Researcher: The target is a DUF1330 domain-containing protein, and its mostly helical site mixes acidic side chains with exposed proline, alanine and aromatic residues. How can a nanobody cover the nonpolar surface while accommodating the charges beside it?

The target sequence is: MPAAYALAHLHGRSPHPDVIEYLERIQATLDPFHGRFLIHGDTLEVVEGEWPGSVVLIEFPGGMADAREWYASPAYQDILALRTDHTDGDVILADGVGPGYDPLERAEKLRSADPTGYAR

The starting nanobody is: QWQLVESGGGLVQAGGSLRLSCTASGFTVSINTQAWYRQTAGNEREWVAFILPDGRIYYAKSVKGRFTISRDNAKNTVYLQMNSLKPEDTAVYYCATLVMRPRRPADRHWGQGTPVTVSS

In silico complex, binder last:
Amino acid sequence: MPAAYALAHLHGRSPHPDVIEYLERIQATLDPFHGRFLIHGDTLEVVEGEWPGSVVLIEFPGGMADAREWYASPAYQDILALRTDHTDGDVILADGVGPGYDPLERAEKLRSADPTGYAR
Amino acid sequence: QWQLVESGGGLVQAGGSLRLSCTASGFTVSINTQAWYRQTAGNEREWVAFILPDGRIYYAKSVKGRFTISRDNAKNTVYLQMNSLKPEDTAVYYCATLVMRPRRPADRHWGQGTPVTVSS
Repeated sequence: MPAAYALAHLHGRSPHPDVIEYLERIQATLDPFHGRFLIHGDTLEVVEGEWPGSVVLIEFPGGMADAREWYASPAYQDILALRTDHTDGDVILADGVGPGYDPLERAEKLRSADPTGYAR
Repeated sequence: QWQLVESGGGLVQAGGSLRLSCTASGFTVSINTQAWYRQTAGNEREWVAFILPDGRIYYAKSVKGRFTISRDNAKNTVYLQMNSLKPEDTAVYYCATLVMRPRRPADRHWGQGTPVTVSS
């Protein structure tokens, strides 16, 4: 079963004590769901387009069920406003790919897609 | 209209047991996260146990091995069996239901609370 990920693009941050408290408490909310930080910082390089702010990446080895349950849990929901009241951004949960994933699989699906002209 | 009604609190000797009950009306416990929180004087409410819709159960470290959360979907009721009680478990215990909302923090619904006093 592939891992799942929480990916956050955070910006418009305010240096509020609540955000510090959120950072102090978040790992304890992840632990029951085996969540672990992979990326947590402001050091990034924009190579195309724009990415104002920072990125957070958290891995859930137990998959999307663990990620969803973490986000919905009393443990996380109790601290969520500490971040959302003071930080702008977007958070998504996403499936990882399985072992042996090959991007050619996507290319083949796109190549075999039926244009609307053919379905006529 | 929804309602959560706790019962089963009281005075108990250290080492003793209590069983708390929380009956819901106006919504279904099996499709939402159910939690027990407790609050000591001068502190915020803290979760001690929760059960997710899929039946997975989590405990705070301070109560793990001593407390057991369960639910009876036919009676729309959630229980907290508290064994090996300590004076530190003295608190007002609250039943809570977390209802997930798209793109927003969950709504939290509280019962009135049931006091538990553990004498030394």

Modeller: All structures and binding changes here come from a computational assessment of predicted interfaces, and none is measured. Residues are numbered sequentially along each chain, without an antibody numbering scheme. Each mutant is built on and compared with the working design, the best so far.

Researcher: What does Leu98His do in the binder's CDR3?

Modeller: Computed binding goes down sharply. Leucine rests against the target's Pro74 and Gln77, whereas the histidine mutant has no reliable pose. A polar ring is plausibly a poor partner for proline's hydrocarbon surface.

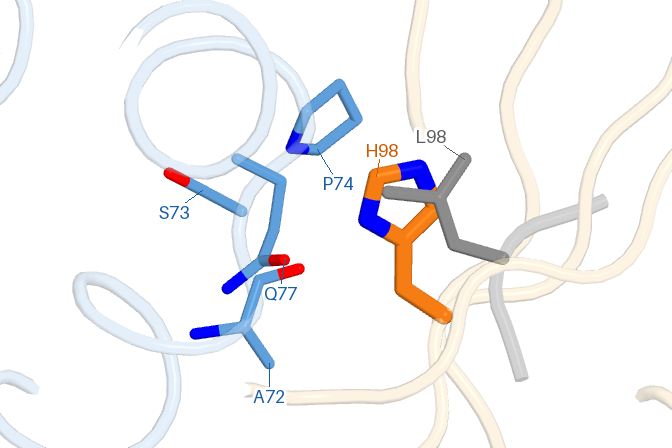
Leu98His near target Pro74 and Gln77, with the old side chain gray, the new one orange and target residues blue. In every panel, a dashed line is a polar contact in that particular model; the text follows the consensus of the predictions, so the two can differ.

Researcher: And Leu98Ile?

Modeller: It ranks worse, and its placement is uncertain. Isoleucine is still nonpolar but branches closer to the backbone, so shape may also matter against target Pro74 and Gln77.

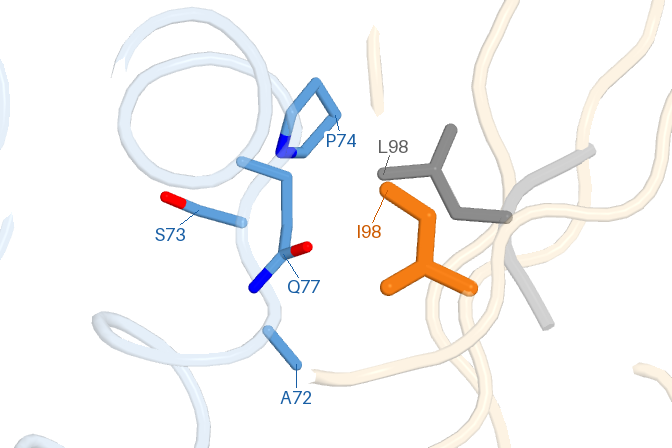
Leu98Ile beside target Pro74 and Gln77.

Researcher: What about Asp54Pro+Arg56Leu in CDR2?

Modeller: The pair is predicted to be damaging. It removes binder Asp54 from beside the like-charged target Glu69, but also gives up Arg56's salt bridges to target Asp66 and Glu69. That loss may outweigh the relief, though no dependable pose emerges and proline could also distort the loop.

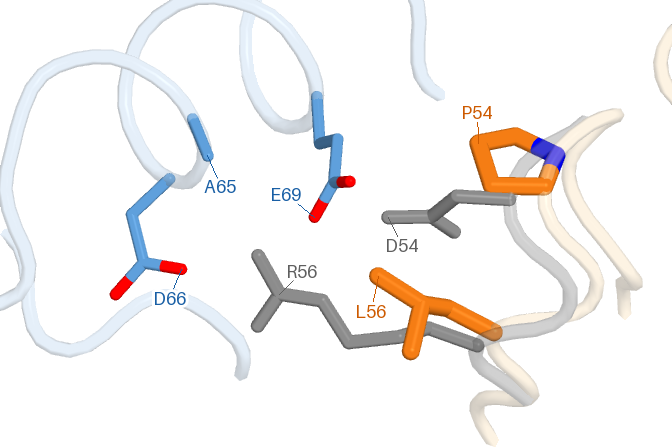
Asp54Pro+Arg56Leu with target Asp66 and Glu69.

Researcher: How does Leu52Arg fare in the same loop?

Modeller: It ranks far worse. Leucine lies against target Glu69, and the arginine mutant cannot be placed with confidence. A nearby acid does not guarantee a salt bridge, and this position may lack room for a long, charged side chain.

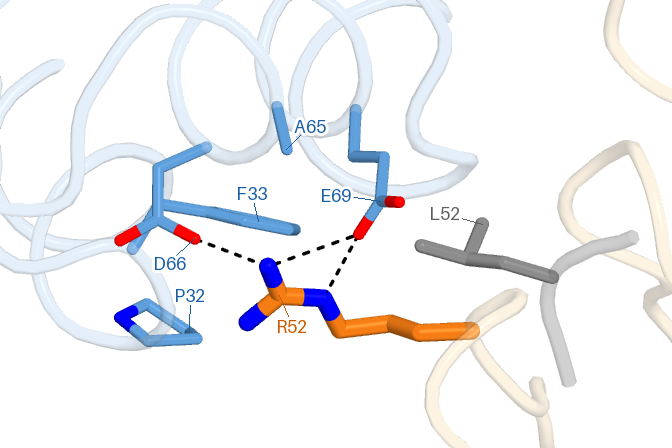
Leu52Arg near target Phe33, Asp66 and Glu69.

Researcher: And Tyr58Asn, also in CDR2?

Modeller: Computed binding goes up, and this becomes the working design. Tyrosine sits against the target's loop residues Pro32 and Phe33, which asparagine only grazes. Meanwhile, binder Arg56 gains contact with Phe33, suggesting that a smaller side chain lets its neighbor settle against the target.

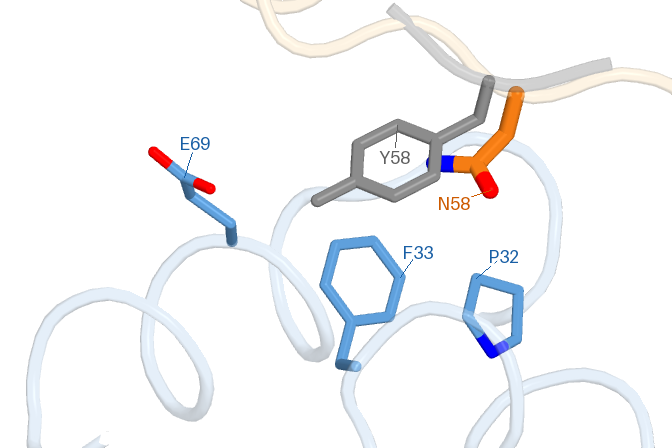
Tyr58Asn with target Pro32, Phe33 and Glu69.

Researcher: What happens with Ala106Asn in CDR3?

Modeller: It is predicted to be very damaging. Alanine touches target Gln77 and hydrogen-bonds to it through the binder backbone. The mutant's pose is unresolved, but a larger side chain may obstruct that close approach.

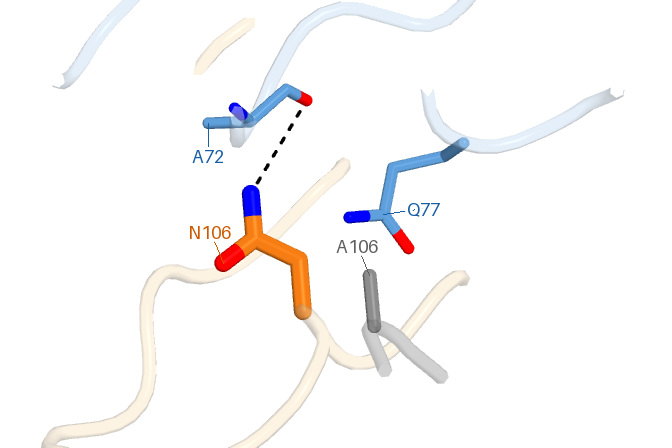
Ala106Asn beside target Ala72 and Gln77.

Researcher: What about Met100Trp in that loop?

Modeller: Computed binding drops steeply. Methionine fits against target Tyr71 and Ala72, while tryptophan yields no trustworthy pose. Its broad, rigid rings probably cannot follow the surface as a flexible chain can.

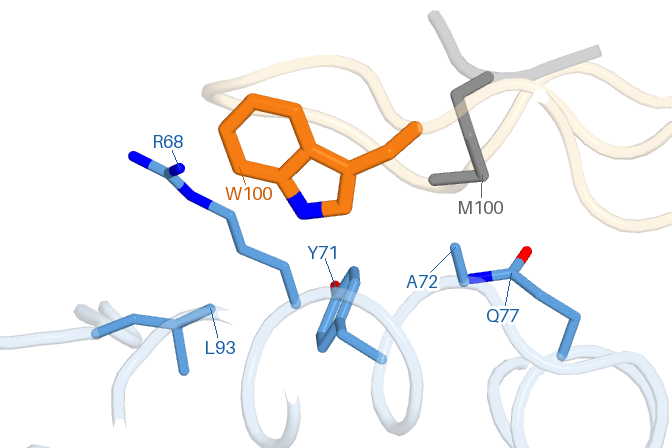
Met100Trp near target Tyr71, Ala72 and Gln77.

Researcher: And Phe50Ile in CDR2?

Modeller: That mutant ranks far worse. Phenylalanine spans target Phe33, Ser73 and Pro74, linking the loop and helical parts of the site. Isoleucine gives no reliable placement and presumably lacks the reach and flat face to cover them.

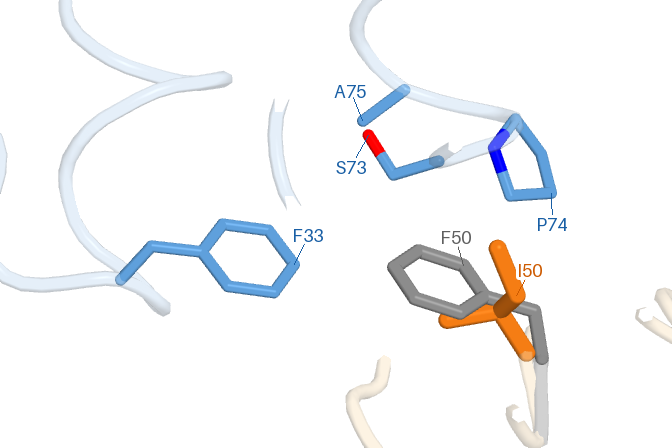
Phe50Ile laid onto the earlier design's pose, with target Phe33, Ser73 and Pro74.

Researcher: How about Asn58Phe+Arg108Thr?

Modeller: Together they send computed binding far down. Binder position 58 regains a ring where asparagine skims target Pro32 and Phe33, and CDR3 loses Arg108's salt bridge to target Asp78. The resulting pose is uncertain, and the two effects cannot be separated.

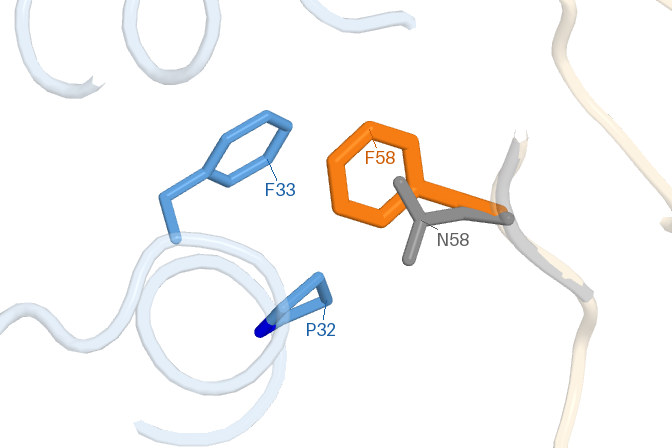
Asn58Phe laid onto the earlier design's pose, beside target Pro32 and Phe33.

Researcher: And Phe50Val+Arg108Ser?

Modeller: This is predicted to be severely damaging, with no dependable pose. The binder gives up both the ring against target Phe33, Ser73 and Pro74 and the salt bridge to Asp78. Phe50Ile suggests that losing the ring could suffice, but this pair does not isolate it.

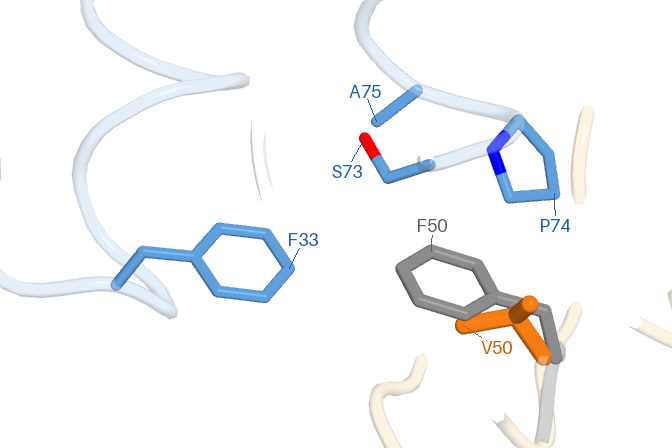
Phe50Val laid onto the earlier design's pose, with target Phe33, Ser73 and Pro74.

Researcher: What does Ala35Tyr+Asp54Lys do across CDR1 and CDR2?

Modeller: It ranks worse, and the binder shifts. Alanine touches target Pro74, whereas tyrosine lies against target Ala72 and hydrogen-bonds to its backbone. Position 54 trades one like-charged target neighbor, Glu69, for another, Arg68.

Binder Thr33 moves from Pro74 to Ala72, and binder Phe50 and Leu52 pick up target Glu69 and Arg68, respectively. However, the binder's framework Tyr37 loses its hydrogen bond and packing with target Asp78. The new contacts apparently fail to repay the displacement.

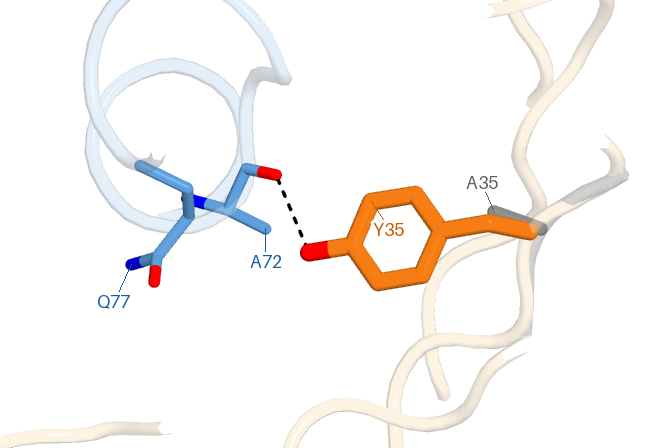
Ala35Tyr near target Ala72 and Gln77, with the old binder laid onto the new pose.

Researcher: What about Leu98Phe?

Modeller: It is predicted to be tolerated, ranking about level, so the working design keeps leucine. Phenylalanine preserves the contacts with target Pro74 and Gln77. Taken with histidine and isoleucine, this suggests a preference for a nonpolar side chain that does not branch next to the backbone.

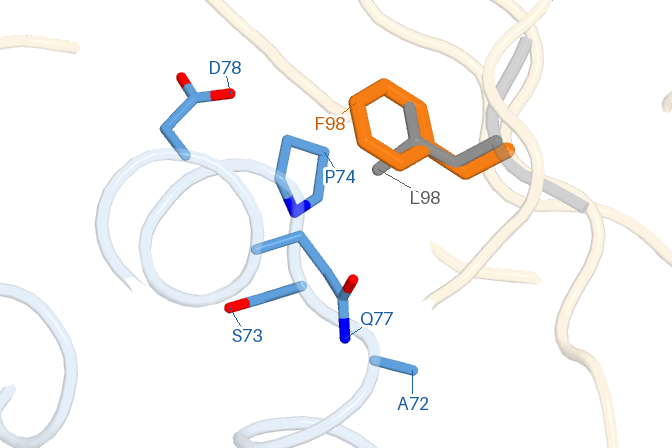
Leu98Phe with target Pro74 and Gln77.

Researcher: And Leu52Phe+Ala106Leu?

Modeller: Computed binding falls a long way. In the working design, Leu52 meets target Phe33 and Glu69, while Ala106 holds its backbone hydrogen bond to target Gln77. Both mutations add bulk, so crowding is plausible, but the mutant has no clear pose to show where.

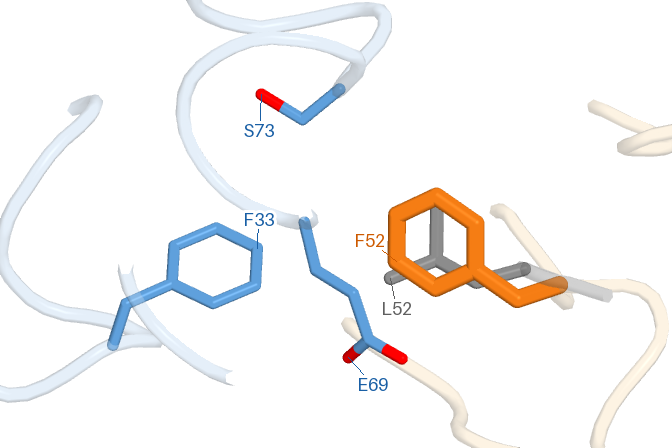
Leu52Phe near target Phe33, Glu69 and Ser73.

Researcher: How does Asp54Lys+Arg108Asn fare?

Modeller: The pair is predicted to be advantageous, and both mutations join Asn58 in the working design. Lys54 hardly reaches target Glu69, but the acid that faced it is gone. Asn108 gives up the salt bridge and only brushes target Asp78, while binder Met100 gains contact with target Gln77. Relief of repulsion is a reasonable explanation, although neither mutation can be credited alone. The Asp78 salt bridge appears dispensable in this combination.

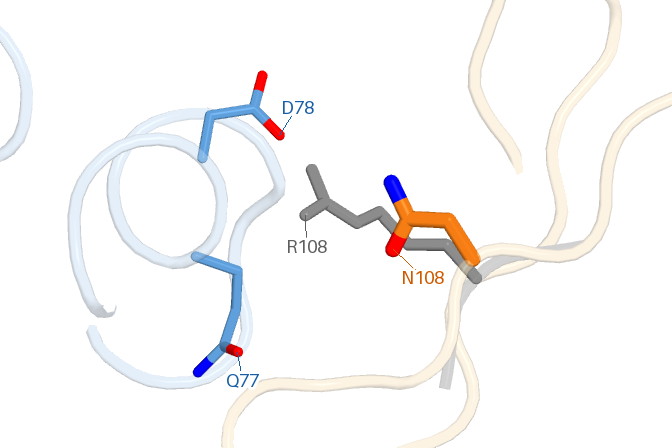
Arg108Asn beside target Gln77 and Asp78.

Researcher: What happens with Arg56Glu?

Modeller: It ranks much worse. Arginine lies against target Phe33 and Glu69 and forms salt bridges with Asp66 and Glu69. Glutamate leaves no credible pose, most likely because it turns attraction to those acids into repulsion.

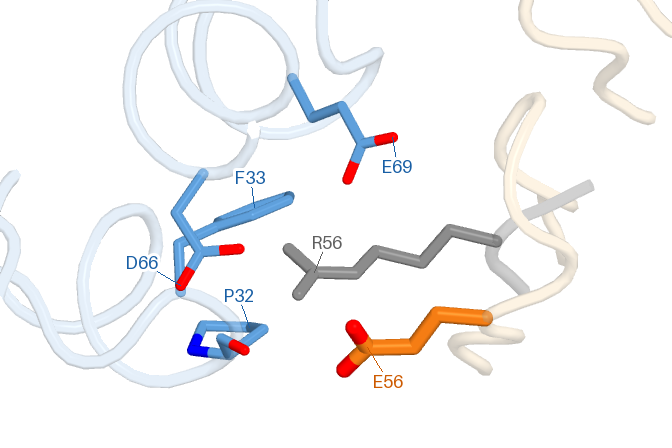
Arg56Glu with target Phe33, Asp66 and Glu69.

Researcher: And Thr33Leu+Met100Val?

Modeller: Computed binding goes down heavily. Binder Thr33 touches target Pro74, and Met100 reaches target Tyr71, Ala72 and Gln77. Leucine may crowd the first spot, or valine may fall short at the second, but the mutant's uncertain placement leaves that open.

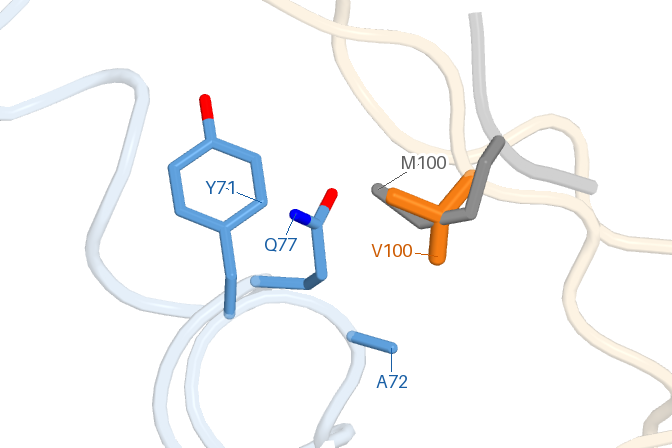
Met100Val near target Tyr71, Ala72 and Gln77.

Researcher: What about Asn58Val?

Modeller: It ranks better and is carried into the working design. Asparagine by now rests against target Pro32, and valine does too, so the contacts alone do not explain the gain. A compact nonpolar group may suit the proline ring better than an amide does.

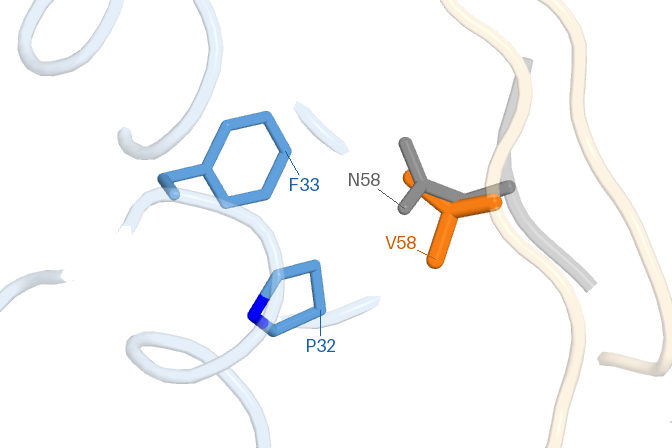
Asn58Val beside target Pro32 and Phe33.

Researcher: And Phe50Leu+Leu52Arg?

Modeller: The combination is predicted to be highly damaging. Binder Phe50 covers target Phe33, Ser73, Pro74 and Ala75, with Leu52 alongside on Phe33 and Glu69. The mutant cannot be placed reliably. The result agrees with Phe50Ile and with Leu52Arg alone, though each mutation's share is unknown.

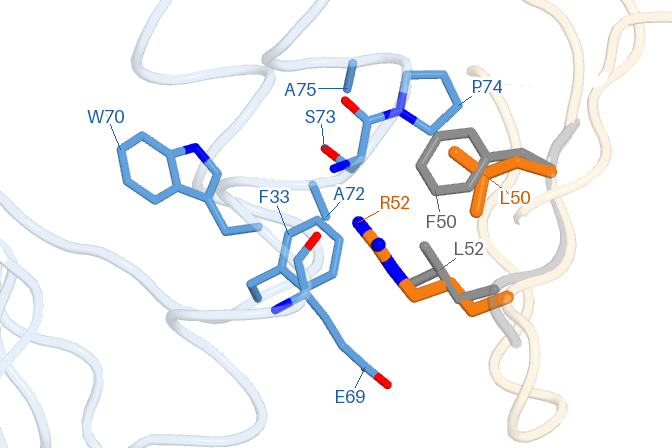
Phe50Leu+Leu52Arg laid onto the earlier design's pose, with target Phe33, Glu69, Ser73 and Pro74.

Researcher: Which design ranks best overall?

Modeller: The one carrying Asp54Lys+Tyr58Val+Arg108Asn relative to the start. It ranks far better than the starting nanobody, and its interface is predicted with confidence.

Its sequence is: QWQLVESGGGLVQAGGSLRLSCTASGFTVSINTQAWYRQTAGNEREWVAFILPKGRIVYAKSVKGRFTISRDNAKNTVYLQMNSLKPEDTAVYYCATLVMRPRRPADNHWGQGTPVTVSS

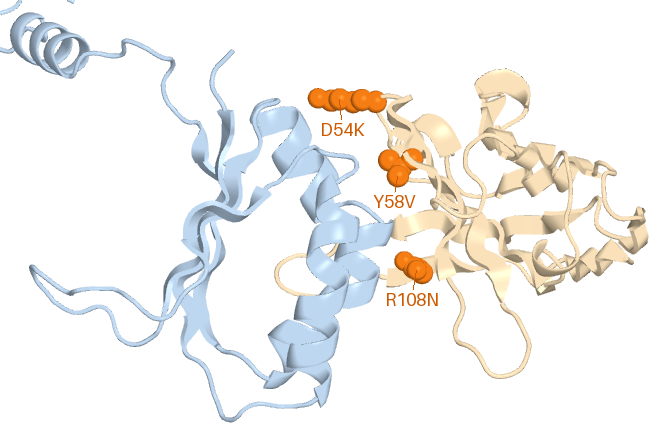
The whole final complex, with the target pale blue, the binder pale orange and the side chains changed by Asp54Lys+Tyr58Val+Arg108Asn as orange spheres.

Researcher: So what does this target want from a binder?

Modeller: The predictions favor closely fitted, largely nonpolar cover around target Pro74 and Ala75. The binder supplies an aromatic ring at position 50, leucine or phenylalanine at 98, Thr33 and framework Trp47. Binder Leu52 meets target Phe33 and Glu69, and flexible Met100 follows target Tyr71, Ala72 and Gln77.

Around that patch, they favor specific polar partners: binder Arg56 for target Asp66 and Glu69, binder Tyr37 for target Asp78, and the backbone of a small binder residue, Ala106, for target Gln77. Compact valine is preferred at binder position 58, and lysine at 54 with asparagine at 108 is favored as a pair.

On the binder, the predictions argue against an acid at 56, loss of the ring at 50, arginine at 52, histidine or isoleucine at 98, and extra bulk at 100 or 106. They also suggest caution with a large residue at 35, where a new hydrogen bond may come at the price of shifting the whole interface.